# Minibinder substitutions against pimeloyl-ACP methyl ester carboxylesterase

The target is pimeloyl-ACP methyl ester carboxylesterase from Bacillota.

Target sequence: MPYCQVKDCNIFYEDIGLGETILFLHSGYSRGIIAFSGQIQPFFNQYRLLLPDFRGHGRTTAKGKDWDTSVIAEDMAGFIRSMGLHKVHLIGYSLGGGVALHLAAKYPDLVRSIVTIGCGGVPDGTGSEDYEPEALLKRNETAFIEKIRIQNMEATGGDWKHHMQQSIRDWRLYPCLTDKDWEQLTMPMFLIGGELDTYATEERLLDMQKKCPKAGVWIVPGCGHRPHMPTENAKEVNMRIRDFLDSITV

Starting binder: MTEEEQKEMVKKKLRELRAEVLSEAGRNLLYGSDRYTKEQRLRQYEYDSKMITEFFNEAIEKV

The predicted pose of the binder on its target:
Amino acid sequence: MPYCQVKDCNIFYEDIGLGETILFLHSGYSRGIIAFSGQIQPFFNQYRLLLPDFRGHGRTTAKGKDWDTSVIAEDMAGFIRSMGLHKVHLIGYSLGGGVALHLAAKYPDLVRSIVTIGCGGVPDGTGSEDYEPEALLKRNETAFIEKIRIQNMEATGGDWKHHMQQSIRDWRLYPCLTDKDWEQLTMPMFLIGGELDTYATEERLLDMQKKCPKAGVWIVPGCGHRPHMPTENAKEVNMRIRDFLDSITV
Amino acid sequence: MTEEEQKEMVKKKLRELRAEVLSEAGRNLLYGSDRYTKEQRLRQYEYDSKMITEFFNEAIEKV
């Protein structure tokens, strides 16, 4: 099983395909292969696909258990360098969209292009209090708790409470790019959001485009927060992402 | 390693990934929200399993 050591973090990743690298950056409450299962088929025969698990998630272990978008962005920059890569395409979903933005703003020389899915470019803590460990226990959210505990057993040792605390803190605080950060994002960008997404709203994607005028924006009709999933609209999303990647000339 | 051996390694990897993603769909059936009946969760699992299988089988055929 492939692991890459980056300082105190032993990053688990899936690795398939050859060519230019796409680094997939997963959502909260997920893992690399789970968040992007619908993106393997359209890309693996033209690109090298790297699907790491973040610190605190899945099969990735670390001495430091605390994480947020900024910590993960540093872990992913170290991952790119440790893999011997010079520039990669980023595809980030939700949490991973924020990671992509922070990674690219701080280390633009590592990033050839950015696609975000379901990322509004600003923090949004709306409803996060419902995911506090005490709130989940009070409502008897046993199935959700067990899913988080099992999915992240290797990363957390079963500490689902810490995972939730880190997640909701991150939700409230990230992504949080400064004006100078936005100025660093000069690479090609494509911003995807579902029409019905209450986090990555059309207004928020257009606000990001104002800060990065070269960015493409696409609002996927009839979709919520997960337009790229096999069970949603993966085929059209994959076609549009492929068109974006094919249009890049460097 | 021969080109055919390389293709078989890729196909084997794709089958392993398919199994992992199908296992997660199975977890969603077992640990799904109580606001859905067992029958509703089973129907969702059947749909999800079909879609996941189709996506990975298409990848395997392209190798």

Nothing here has been measured: structures and effects on binding are all computed predictions.

## K12E

The first candidate reverses the charge of binder K12, a helix 1 residue with no steady contact with the target. Here's what K12E does to this binder: it leaves predicted affinity about the same. The glutamate finds no lasting partner either, which probably explains the tolerance. The starting sequence remains the working design.

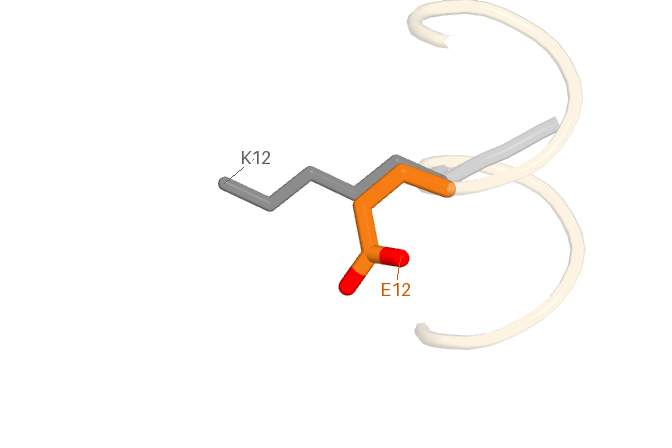
K12E, with no target residue near enough to draw; close-ups show the old side chain in gray, the new one in orange and target residues in blue. Here and below, any dashes link polar atoms that lie close in one sampled model; some don't hold up in repeat predictions, and the text doesn't count them.

## Y47H

Binder Y47, in helix 2, rests against T231 in a target loop. Applied to the working design, Y47H strongly favors predicted binding and is carried forward.

The histidine only grazes T231, and the binder shifts. Binder L17, E20 and I52 gain contacts with target S37, I34 and T231, respectively, while binder L14 leaves target I16 and F44, and binder L17 leaves target E14. The smaller ring may help by letting both helices settle differently.

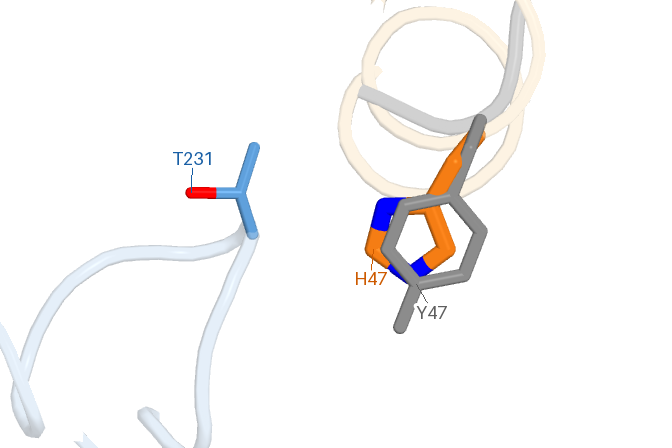
Y47H beside target T231, with the old binder laid onto the new pose.

## F55I

Binder F55, in helix 2, lies against target G38, P230 and A234. The computed verdict on F55I is detrimental. Isoleucine keeps only P230 of those partners, and the pose shifts, separating binder D48 from target T231. It is still hydrophobic but probably lacks the ring's reach, and F55 stays.

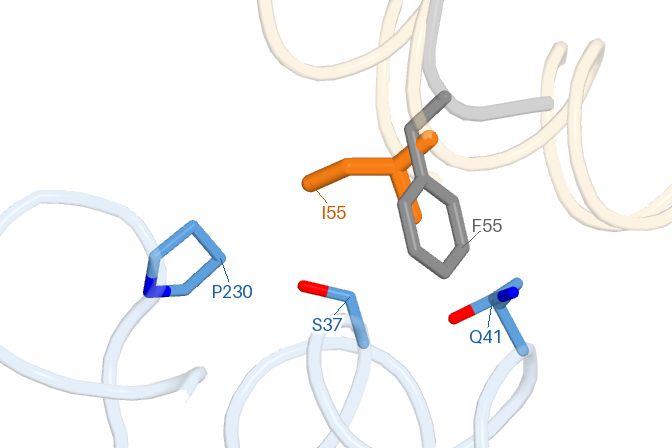
F55I with target S37, Q41 and P230, the old binder overlaid on the new pose.

## M51K

Binder M51, also in helix 2, contacts target T231. Modelled binding under M51K is essentially preserved. Lysine maintains that contact and hydrogen-bonds to the backbone of target T231 and E232. The cost of drawing a charge partly out of water may cancel the benefit of those bonds. The working design keeps methionine.

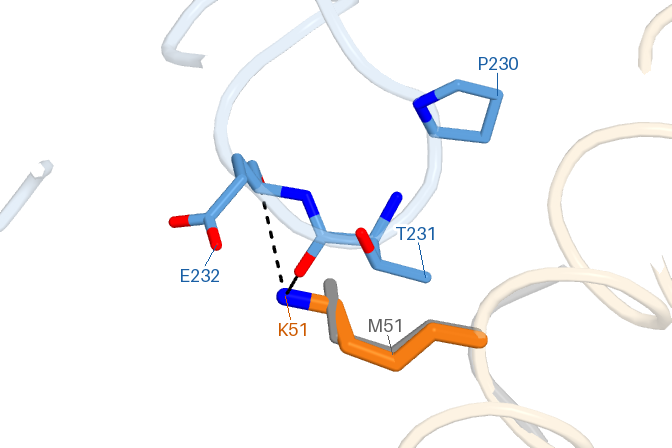
M51K with target P230, T231 and E232.

## S33T

Binder S33, in the loop between the helices, brushes target E141. S33T is a large predicted loss for binding and is set aside. Threonine touches E141 just as lightly, so the contacts do not explain the result.

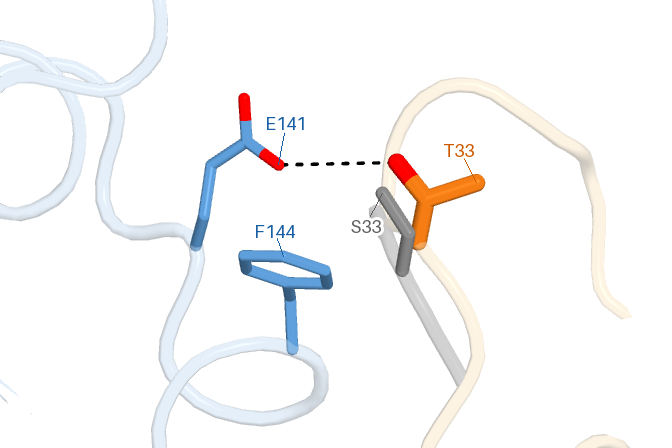
S33T near target E141 and F144, with the old binder laid onto the new pose.

## A59P

Binder A59, late in helix 2, sits against target Q41. Modelling A59P suggests much poorer binding. The proline's backbone hydrogen-bonds to Q41, which binder L14 now also reaches, but binder V63 loses target F44. Proline lacks the amide hydrogen that a helix relies on and probably distorts this end of the binder. Alanine stays.

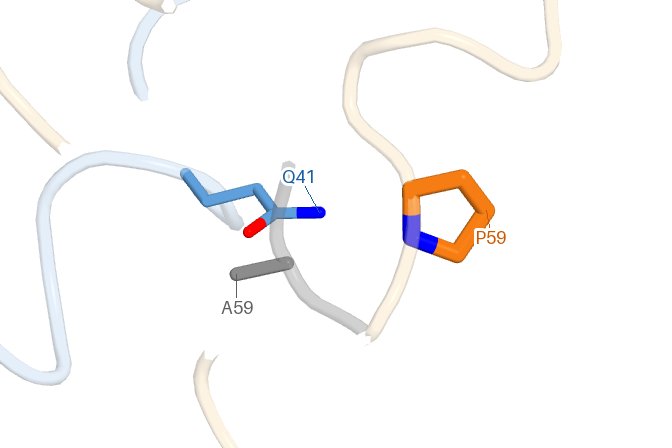
A59P beside target Q41, with the old binder overlaid on the new pose.

## L17I

Binder L17, in helix 1, leans on target I33 and S37. What L17I does to predicted affinity is negligible. Isoleucine gives up S37 but holds I33, suggesting that either hydrophobic isomer covers this spot adequately. The working design retains leucine.

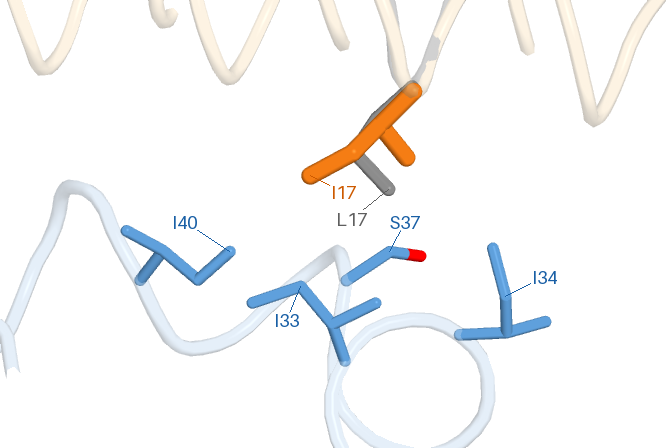
L17I among target I33, I34, S37 and I40.

## L14K

Binder L14, in helix 1, makes a hydrophobic contact with target I40. In the working design, L14K is predicted to disfavor binding sharply, and it is dropped. The candidate cannot be placed reliably on the target, so its contacts are unknown. A plausible cause is the cost of burying a charge against a nonpolar side chain.

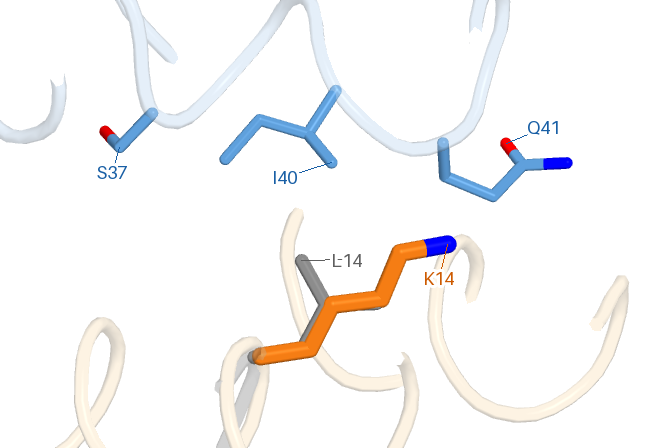
L14K with target S37, I40 and Q41, the variant laid onto the earlier design's pose.

## K13E

Binder K13, in helix 1, forms a salt bridge with target E14 and touches target I33. The predicted verdict on K13E is inconsequential. Glutamate loses both interactions and puts a like charge near E14. The bridge apparently contributes little, perhaps because water screens the charges. Lysine stays.

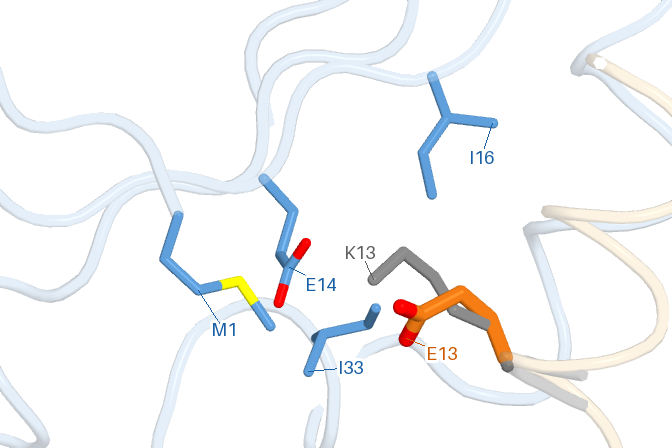
K13E with target M1, E14, I16 and I33.

## F55V

This candidate puts valine in place of binder F55, whose ring spans target G38, P230 and A234. Predicted binding under F55V is severely impaired. Valine merely skims target S37, Q41 and P230, the pose moves, and binder V10 loses target F44. Alongside F55I, this suggests a penalty that grows as the side chain shrinks. Phenylalanine is retained.

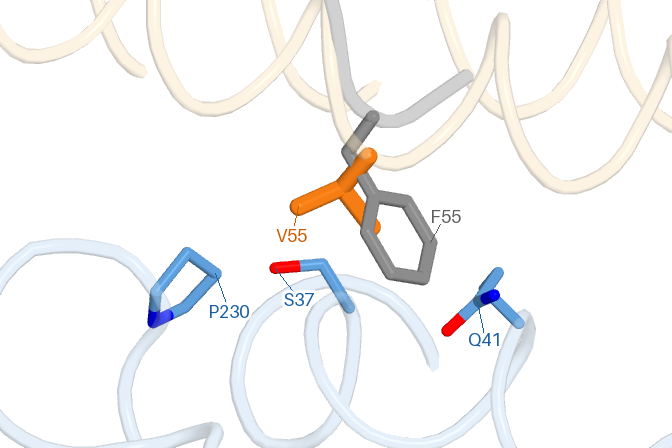
F55V with target S37, Q41 and P230, the old binder laid onto the new pose.

## K62H

Binder K62, at the end of helix 2, lies along target Q41. K62H is a heavy loss for computed binding and is not kept. The histidine's backbone hydrogen-bonds to target N45, and the binder moves. Binder L14 returns to target I16 and F44, while binder L17, E20 and M51 lose target S37, I34 and T231, respectively. This partly undoes the rearrangement seen with Y47H, which may account for the loss.

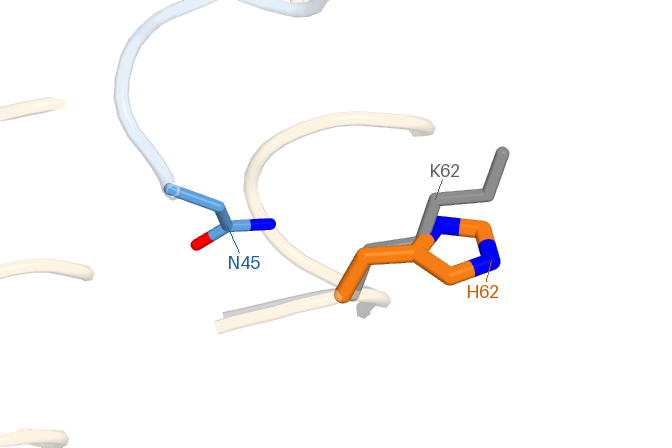
K62H beside target N45, with the old binder overlaid on the new pose.

## K62S

Here serine replaces binder K62, the long side chain resting on target Q41. Modelling K62S suggests poorer binding. Serine hydrogen-bonds to target N45, and the pose shifts much as with histidine, although here it is binder I52 that loses target T231. Both substitutions suggest that a bond to N45 does not make up for the Q41 contact and its accompanying pose. Lysine stays.

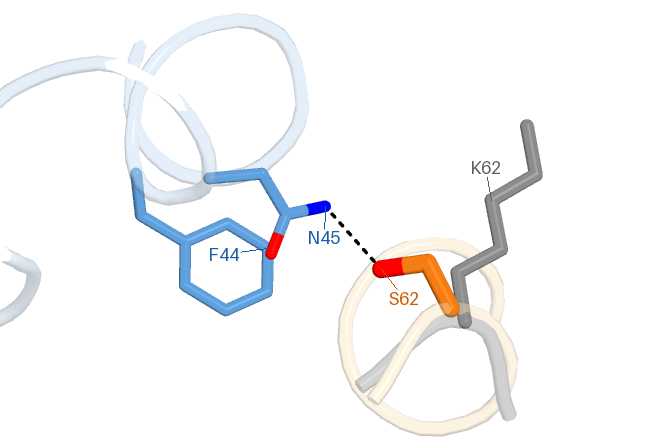
K62S with target F44 and N45, the old binder laid onto the new pose.

## K13Q

This substitution neutralizes binder K13, which pairs with target E14 and contacts target I33. Here's what K13Q does: it keeps expected affinity roughly unchanged. Glutamine retains the I33 contact without the salt bridge, supporting the inference from K13E that the charge is dispensable. The working design is unchanged.

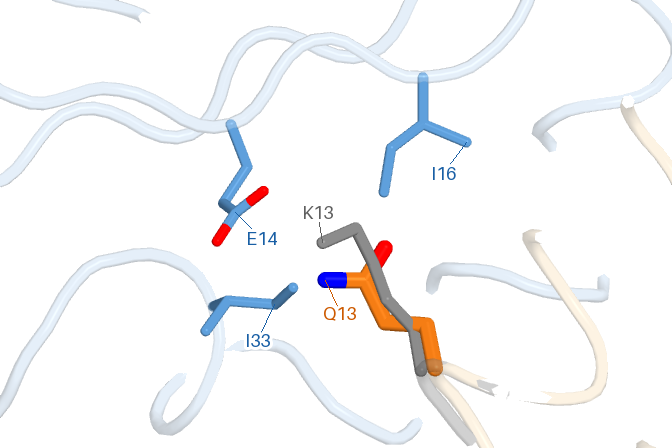
K13Q with target E14, I16 and I33.

## Q6L

Binder Q6, early in helix 1, makes only glancing contact with target G17. Applied to the working design, Q6L favors predicted binding and is carried forward with Y47H. Leucine settles against target G17 and F44. A nonpolar side chain probably suits the F44 ring better than an amide does, extending the hydrophobic patch that binder V10 and V63 already form there.

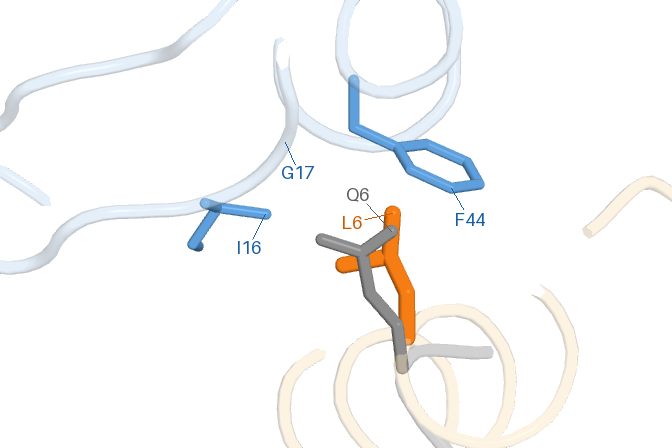
Q6L with target I16, G17 and F44.

## Y31F

Binder Y31, near the end of helix 1, shares a backbone-to-backbone hydrogen bond with target A143. The computed verdict on Y31F is inconsequential. That bond needs no side-chain hydroxyl and survives, while the phenylalanine's added contact with A143 appears to be worth little. Tyrosine stays.

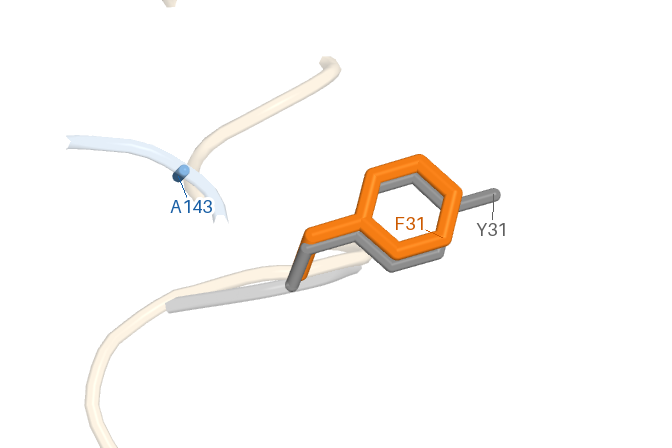
Y31F beside target A143.

## M51K with Q6L in place

Binder M51 still touches target T231 in the working design, which now includes L6. M51K is again predicted to be binding-neutral and is not adopted. Lysine keeps the T231 contact and hydrogen-bonds to the backbone of target E232. Its long aliphatic stem probably stands in for methionine.

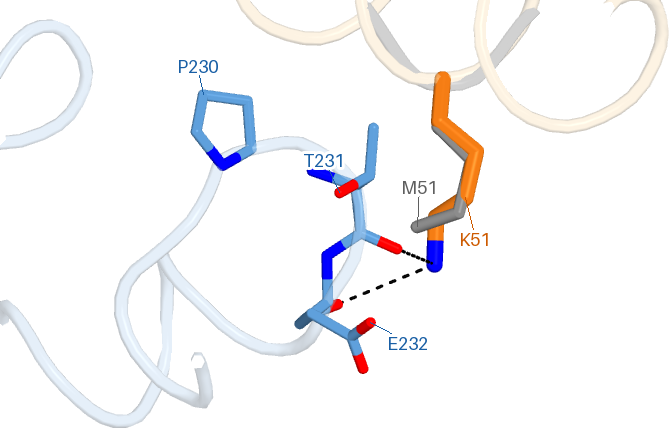
M51K beside target P230, T231 and E232.

## The design with Q6L and Y47H

The best design of the series carries Q6L and Y47H. It is predicted to bind far better than the starting binder, and its interface is modelled with confidence.

Final binder: MTEEELKEMVKKKLRELRAEVLSEAGRNLLYGSDRYTKEQRLRQYEHDSKMITEFFNEAIEKV

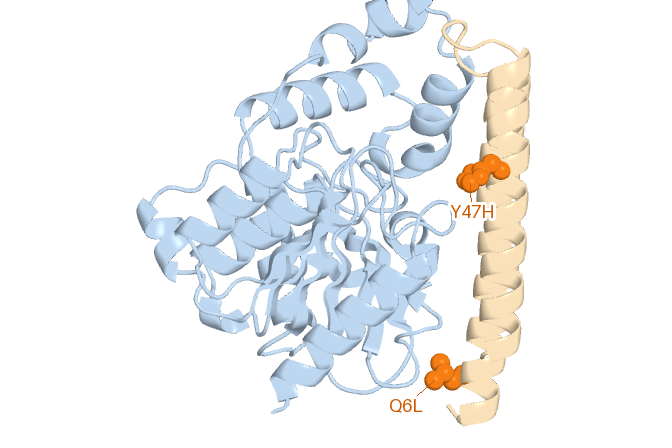
The whole final complex, with the target in pale blue, the binder in pale orange and the side chains changed by Q6L and Y47H as orange spheres.

## What this target wants from a binder

The predictions favor hydrophobic coverage from both helices. On binder helix 1, that means leucine at position 6 against target G17 and F44, leucine rather than lysine at 14, and leucine or isoleucine at 17 against target I33. On helix 2, they favor a large aromatic side chain at 55, reaching target G38, P230 and A234.

The way the binder sits also appears to matter. Histidine is much preferred to tyrosine at binder position 47, despite hardly meeting the target. Binder A59 and K62, both against target Q41, fare better than the replacements tried.

The predictions argue against smaller branched residues at binder position 55, proline at 59, histidine or serine at 62 and, for unclear reasons, threonine at 33. They tolerate charge changes at 12, 13 and 51, and loss of the hydroxyl at 31. No substitution that adds a hydrogen bond to the target improves predicted binding, so shape and nonpolar contact look like the better priorities at this site.